# Fitting a minibinder to the strands of a bacterial peptidase domain

A site built mostly from β-strands poses a double chemical problem. Its polar backbone needs hydrogen-bond partners once water is displaced, while its side chains mix greasy patches with charges. Here the site belongs to a bacterial Peptidase S24/S26A/S26B/S26C domain-containing protein, and the binder is an 89-residue miniprotein. All structures and outcomes are computed, not measured.

Target: MARSGENFALRVKGESMRDDGILPGDIVIVHKQSTARNGQTVLALVNQEATIKKYYRKAARIELHPANTEMKPIIVTPKDDFQIQGIVIGLIRHCE

Starting binder: MDVEGVPIRGITREQMALYLIYLAENYPDYEVIFLDPSFRRLFRRLRRSREARRRVRRIHRVFHRNWRAIEEAARNGRYLDLDELLRLN

Backbone model:
Amino acid sequence: MARSGENFALRVKGESMRDDGILPGDIVIVHKQSTARNGQTVLALVNQEATIKKYYRKAARIELHPANTEMKPIIVTPKDDFQIQGIVIGLIRHCE
Amino acid sequence: MDVEGVPIRGITREQMALYLIYLAENYPDYEVIFLDPSFRRLFRRLRRSREARRRVRRIHRVFHRNWRAIEEAARNGRYLDLDELLRLN
């Protein structure tokens, strides 16, 4: 029996994952799922705002880390509306 | 917001891999980069498969047959459901 999951594509606009090689203009491929393992690059909604970050679940909190030394992590608090939309599994880059 | 939508969605993991095989073989200006090792393994396995190559040709035909609609949707920020396109064609 074949199993399939929904996958979708998004164009990157920001610089938050630059140091992990995800650049503005790239088209990321996202596998839709609601959970993540530590260190995975996720598409997440935080208070209805979409972001791509590295996901870490700590004992007391969830942290969303950019791969950009000029940016700070998002610390997810109990008052935040947080959802994982999916895992970034690959990307397409136009290299002219 | 860090991202914006692309007009094609609803693709299964296997269908996405087949599409990327098509891109890698026909559009040398585009590079496919993998972040998930299991997805890379799927891509490589399918790339060696005769059955997968027949399916890649079907994806190519569907895209070619619907190219105007895809371009128009992209220009207008609308989405086309690739799973629906593949079922209907």

Each mutant is made from, and compared with, the best design so far, called the baseline.

## 1. What does L35->R do to predicted binding?

Predicted strength is about the same, so the baseline stays. The binder's loop residue L35 rests against target V88, I89 and G90, pairing backbones with I89. Arginine keeps that pairing, trades V88 for target I22 and L91, and forms a salt bridge with target D20. Its long carbon stem plausibly stands in for leucine, but the extra polar contact brings no net gain.

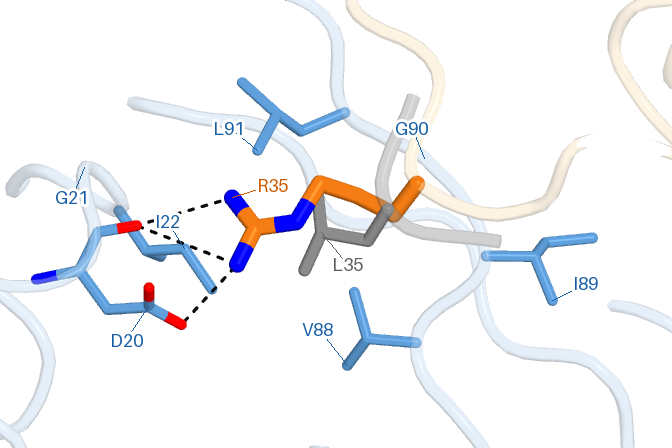
The binder's L35->R near target D20, I22 and I89, with the old side chain gray, the new one orange and target residues blue. Each close-up shows one of several predicted models, with close polar atoms joined by dashes; some don't hold up in repeat predictions, and the text doesn't count them.

## 2. Is the binder predicted to be worse after L35->H?

Yes, it is modelled to bind worse. With no reliable pose, there are no new contacts to inspect. A rigid, polar ring may be a poor replacement for leucine against the target's V88–G90 stretch.

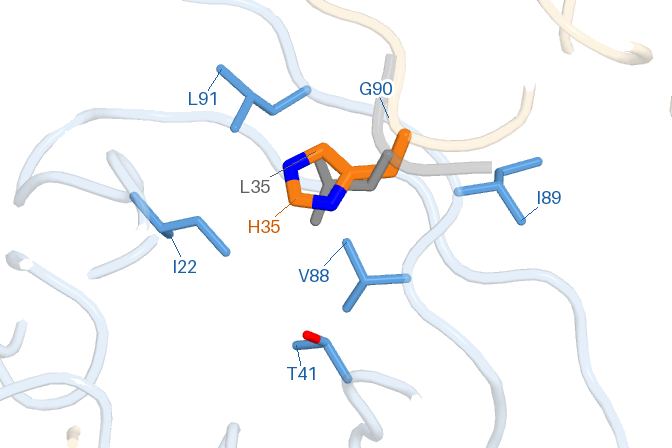
L35->H beside target V88, I89 and G90.

## 3. Does predicted binding survive D29->K intact?

Yes, it is computed to be about the same, and the baseline stands. The binder's loop residue D29 pairs backbones with target C95 and lies near the like-charged target E96. Lysine keeps the pairing and removes the like charge, so that repulsion seems to cost little.

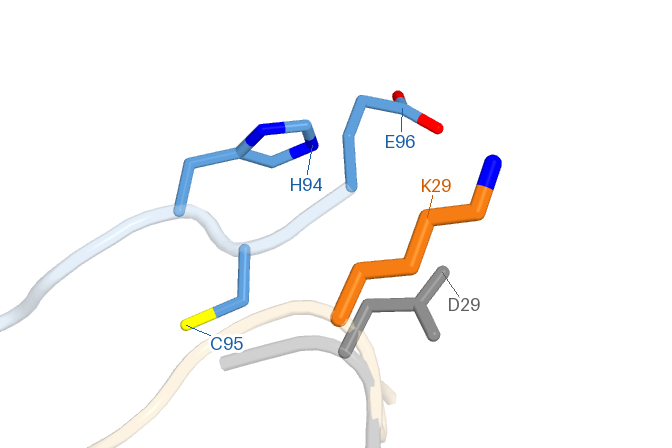
D29->K beside target H94, C95 and E96.

## 4. How does D2->E affect predicted binding?

Predicted strength is essentially unaffected, so D2 stays. This binder loop residue hydrogen-bonds to target S16, T51 and the backbones of K13, G14 and I52, and forms a salt bridge with target K53. Glutamate preserves all of this, suggesting room for either length of acid.

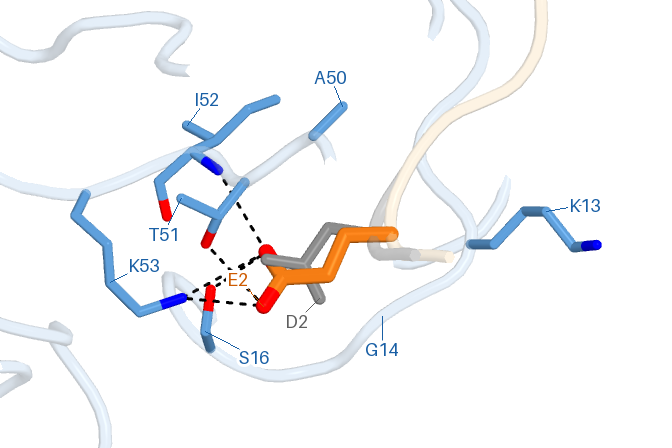
D2->E among target S16, T51, I52 and K53.

## 5. Is L35->Y predicted to bind worse than the baseline?

Yes, the prediction is worse, and the complex cannot be modelled with confidence. Both rings tried here lose ground while leucine and arginine fare alike, so the surface around target I89 probably prefers a side chain that can bend to fit.

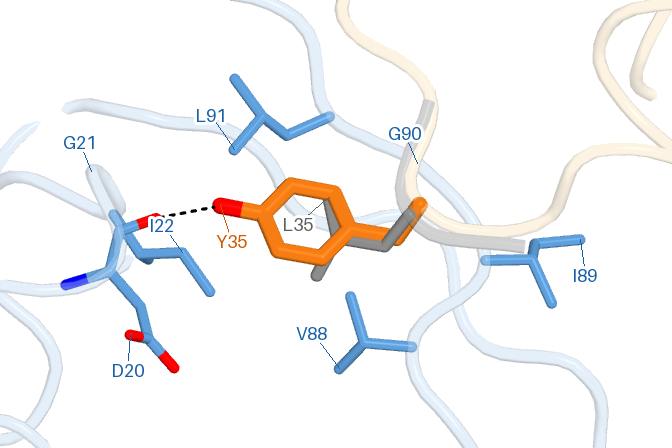
L35->Y near target I22, I89 and L91.

## 6. Does modelled binding withstand V6->S?

Yes, it is predicted to hold about level, leaving the baseline in place. The binder's loop residue V6 only grazes target A9, as does serine, so there is little burial to lose. Elsewhere, binder M16 and L20 gain contact with target F8 and I29, respectively, without shifting the outcome.

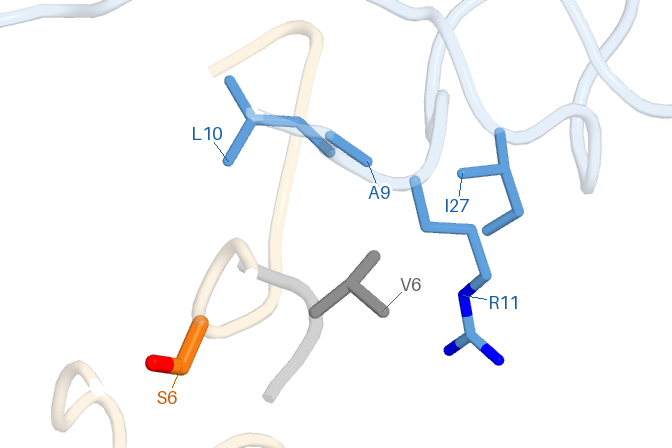
V6->S near target A9 and L10.

## 7. What is the predicted impact of F39->M?

Predicted binding strength decreases. F39, in the binder's second helix, leans against target I89, while the methionine mutant has no trustworthy pose. Methionine is also hydrophobic, but may lack the broad, flat face needed to cover that isoleucine.

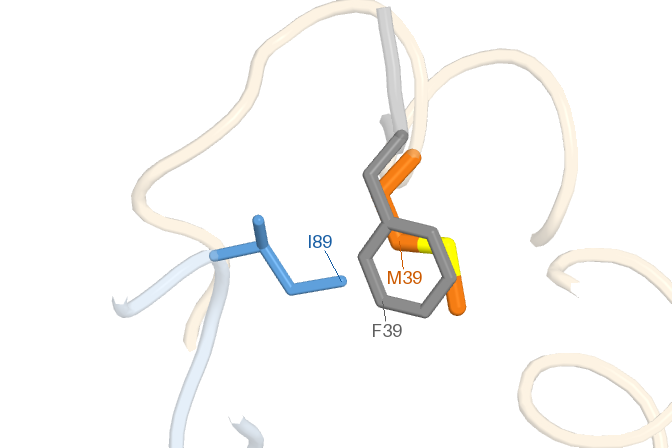
F39->M beside target I89.

## 8. Is the binder expected to be worse after F39->L?

Yes, it is predicted to bind worse, again without a dependable pose. Neither the straight nor the branched substitute replaces phenylalanine, which suggests that the ring's size or shape matters against target I89.

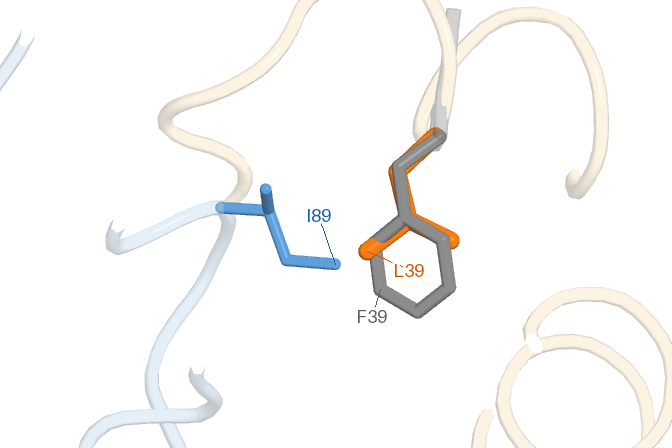
F39->L beside target I89.

## 9. Does predicted binding survive I11->R intact?

Yes, and the prediction improves, making this mutant the baseline. The binder's loop residue I11 hydrogen-bonds through its backbone to target N7. Arginine gives that up and sits near the like-charged target R3, hardly an advantage.

The gains lie elsewhere: binder I8 pairs backbones with target A9, binder T12 hydrogen-bonds to target N7, and binder L20 meets target I29. The benefit probably comes from this resettling of the chain.

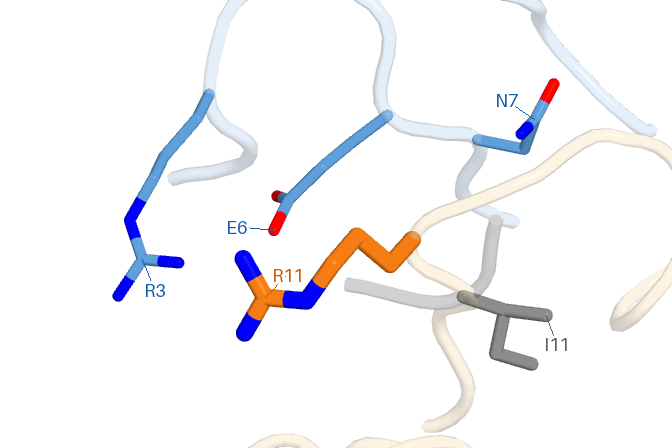
I11->R near target R3, E6 and N7.

## 10. What does R11->G in the binder do to predicted binding?

Predicted strength decreases, so arginine stays. Glycine removes the like charge near target R3 and regains a hydrogen bond to target N7, but binder I8 loses its pairing with target A9. Of the three residues tried here, only arginine comes with that pairing, which may explain its lead.

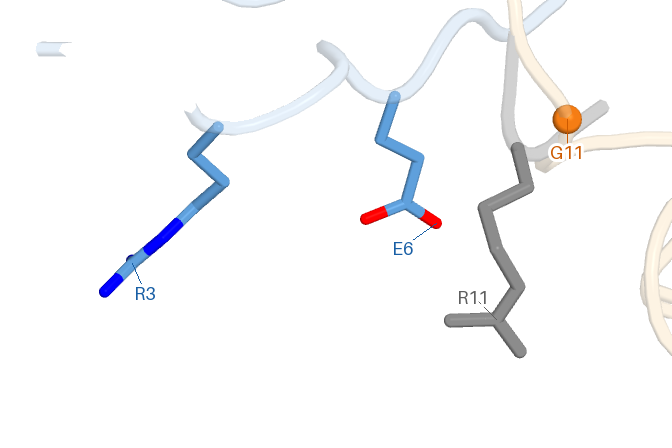
The binder's R11->G near target R3 and E6.

## 11. Is V3->Q predicted to make a worse binder?

Yes, it is computed to bind worse. The binder's loop residue V3 nestles against target L10 and I52, whereas glutamine retains only L10. Neighboring binder D2 also loses its hydrogen bond to target T51 and its salt bridge with K53. A compact, greasy side chain seems to suit this patch and steady the acid next door.

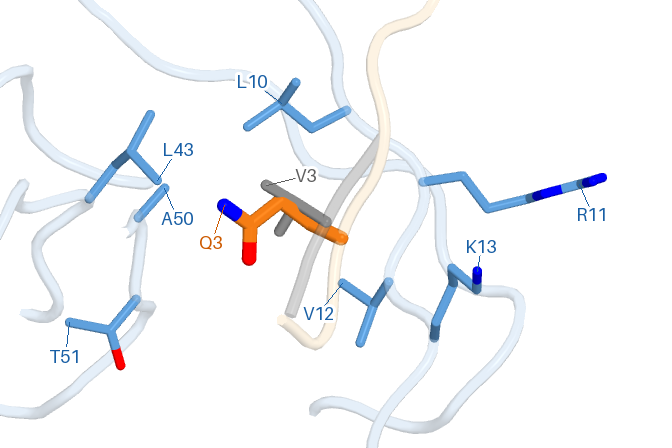
V3->Q near target L10, L43 and T51.

## 12. Does modelled binding withstand P7->L?

Yes, it is predicted to improve greatly, and this mutant becomes the baseline. P7, in the binder's first strand, makes no lasting target contact. Leucine pairs backbones with target A9 and lies against target R11 and I27, while binder I8 now nestles against A9 too. Proline lacks a backbone NH, so replacing it likely helps strand pairing as well as adding hydrophobic contact.

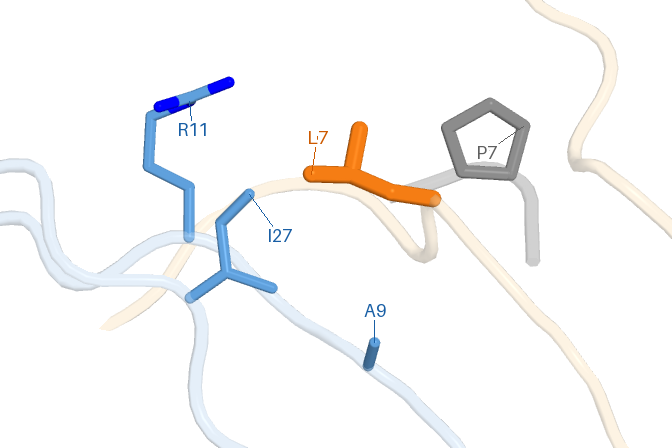
P7->L beside target A9, R11 and I27.

## 13. How does D29->G affect predicted binding?

Predicted strength falls sharply. The backbone pairing with target C95 persists, so the contacts do not explain the drop. Since lysine was tolerated on an earlier baseline, glycine's flexibility is a likelier cause than the lost charge.

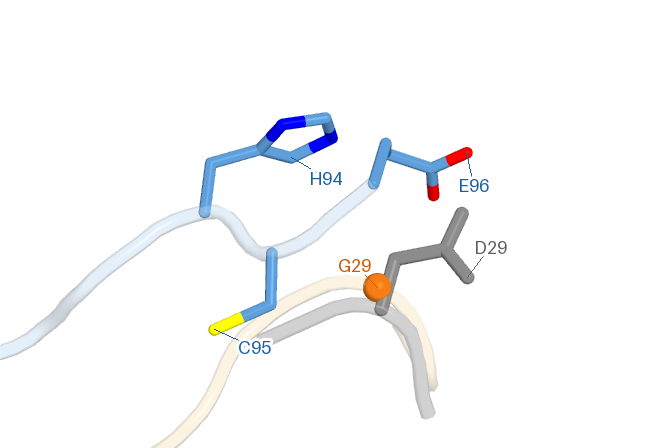
D29->G beside target H94, C95 and E96.

## 14. Is I8->Y predicted to bind worse than the baseline?

Yes, the prediction is far worse. In the binder's first strand, both isoleucine and tyrosine touch target A9 and pair with its backbone, leaving no clear explanation in the contacts. The larger ring may simply fit this strand's surroundings poorly.

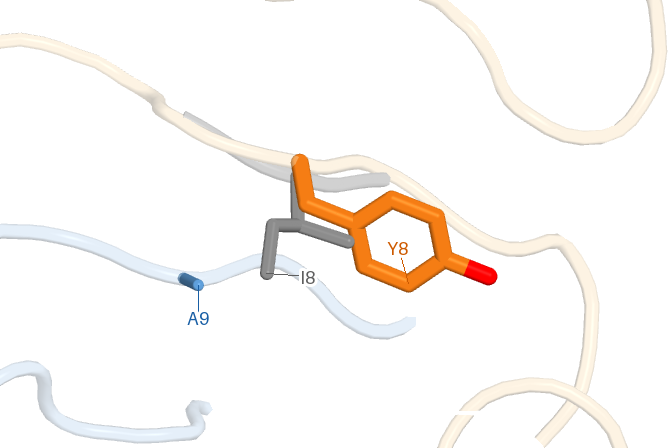
I8->Y beside target A9.

## 15. Does predicted binding survive M1->S intact?

Yes, and it is computed to improve, so serine joins the baseline. At the binder's N-terminus, M1 rests against target A50, whereas S1 hydrogen-bonds through its backbone to target E49. A smaller side chain may let the chain's end settle into that polar contact.

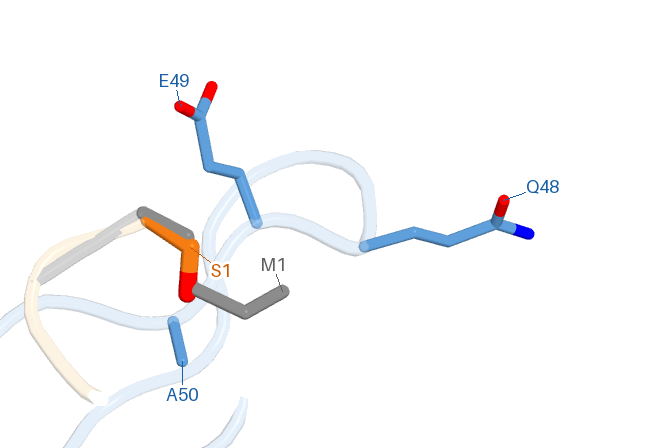
M1->S near target Q48, E49 and A50.

## 16. What is the predicted impact of L18->E?

Predicted binding strength drops steeply, and leucine stays. Position 18 lies in the binder's first helix, where neither residue makes steady contact with the target. Elsewhere, binder L35 loses target V88, and binder R9 picks up target A2. The effect is presumably indirect, perhaps from a charge disturbing the binder's own hydrophobic packing.

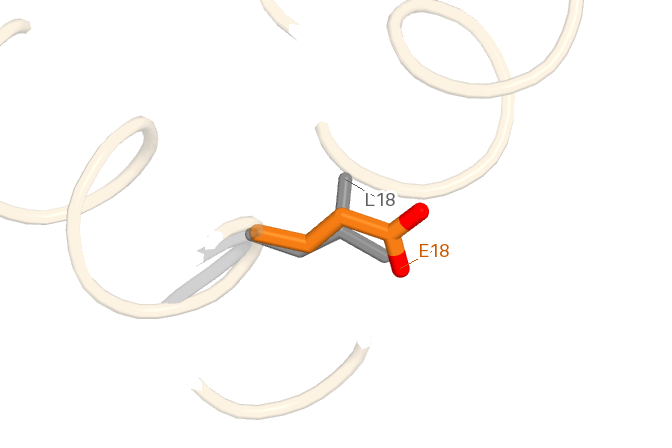
L18->E in the binder, with no target residue near enough to show.

## What this target wants from a binder

The best design carries M1->S + P7->L + I11->R. It has a confidently modelled interface and is predicted to bind far better than the start.

Final binder: SDVEGVLIRGRTREQMALYLIYLAENYPDYEVIFLDPSFRRLFRRLRRSREARRRVRRIHRVFHRNWRAIEEAARNGRYLDLDELLRLN

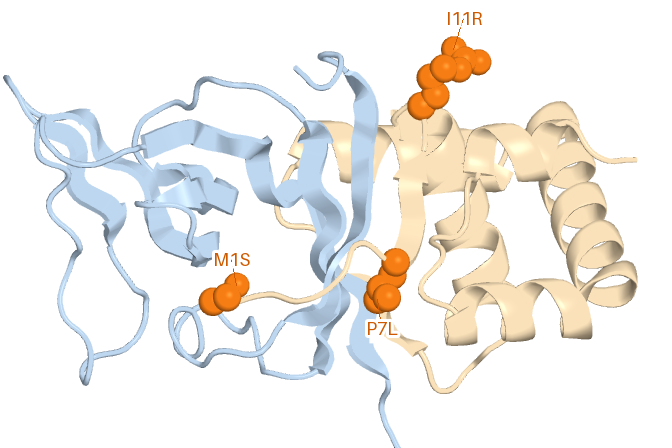
The final complex, with the target pale blue, the binder pale orange and side chains that differ from the start as orange spheres.

The predictions favor backbone pairing along two stretches: binder positions 7–10 with target N7 and A9, and binder positions 29–36 with target I89, L91, R93 and C95. The first does best with leucine at binder position 7, isoleucine at 8 and arginine just beyond, at 11.

At the binder's N-terminus, they favor a small serine at 1, either acid at 2 for target K53, and a compact hydrophobe at 3 for target L10 and I52. Around target I89, they favor leucine or arginine at binder position 35 and phenylalanine at 39. Binder M16, L20 and L23 cover hydrophobic target residues including I29 and I92, though no edit tests them.

On the same predictions, the binder should avoid proline at 7, glutamine at 3, tyrosine at 8, glycine at 11 or 29, histidine or tyrosine at 35, and methionine or leucine at 39. It should also avoid glutamate at 18, even though that position lies away from the target.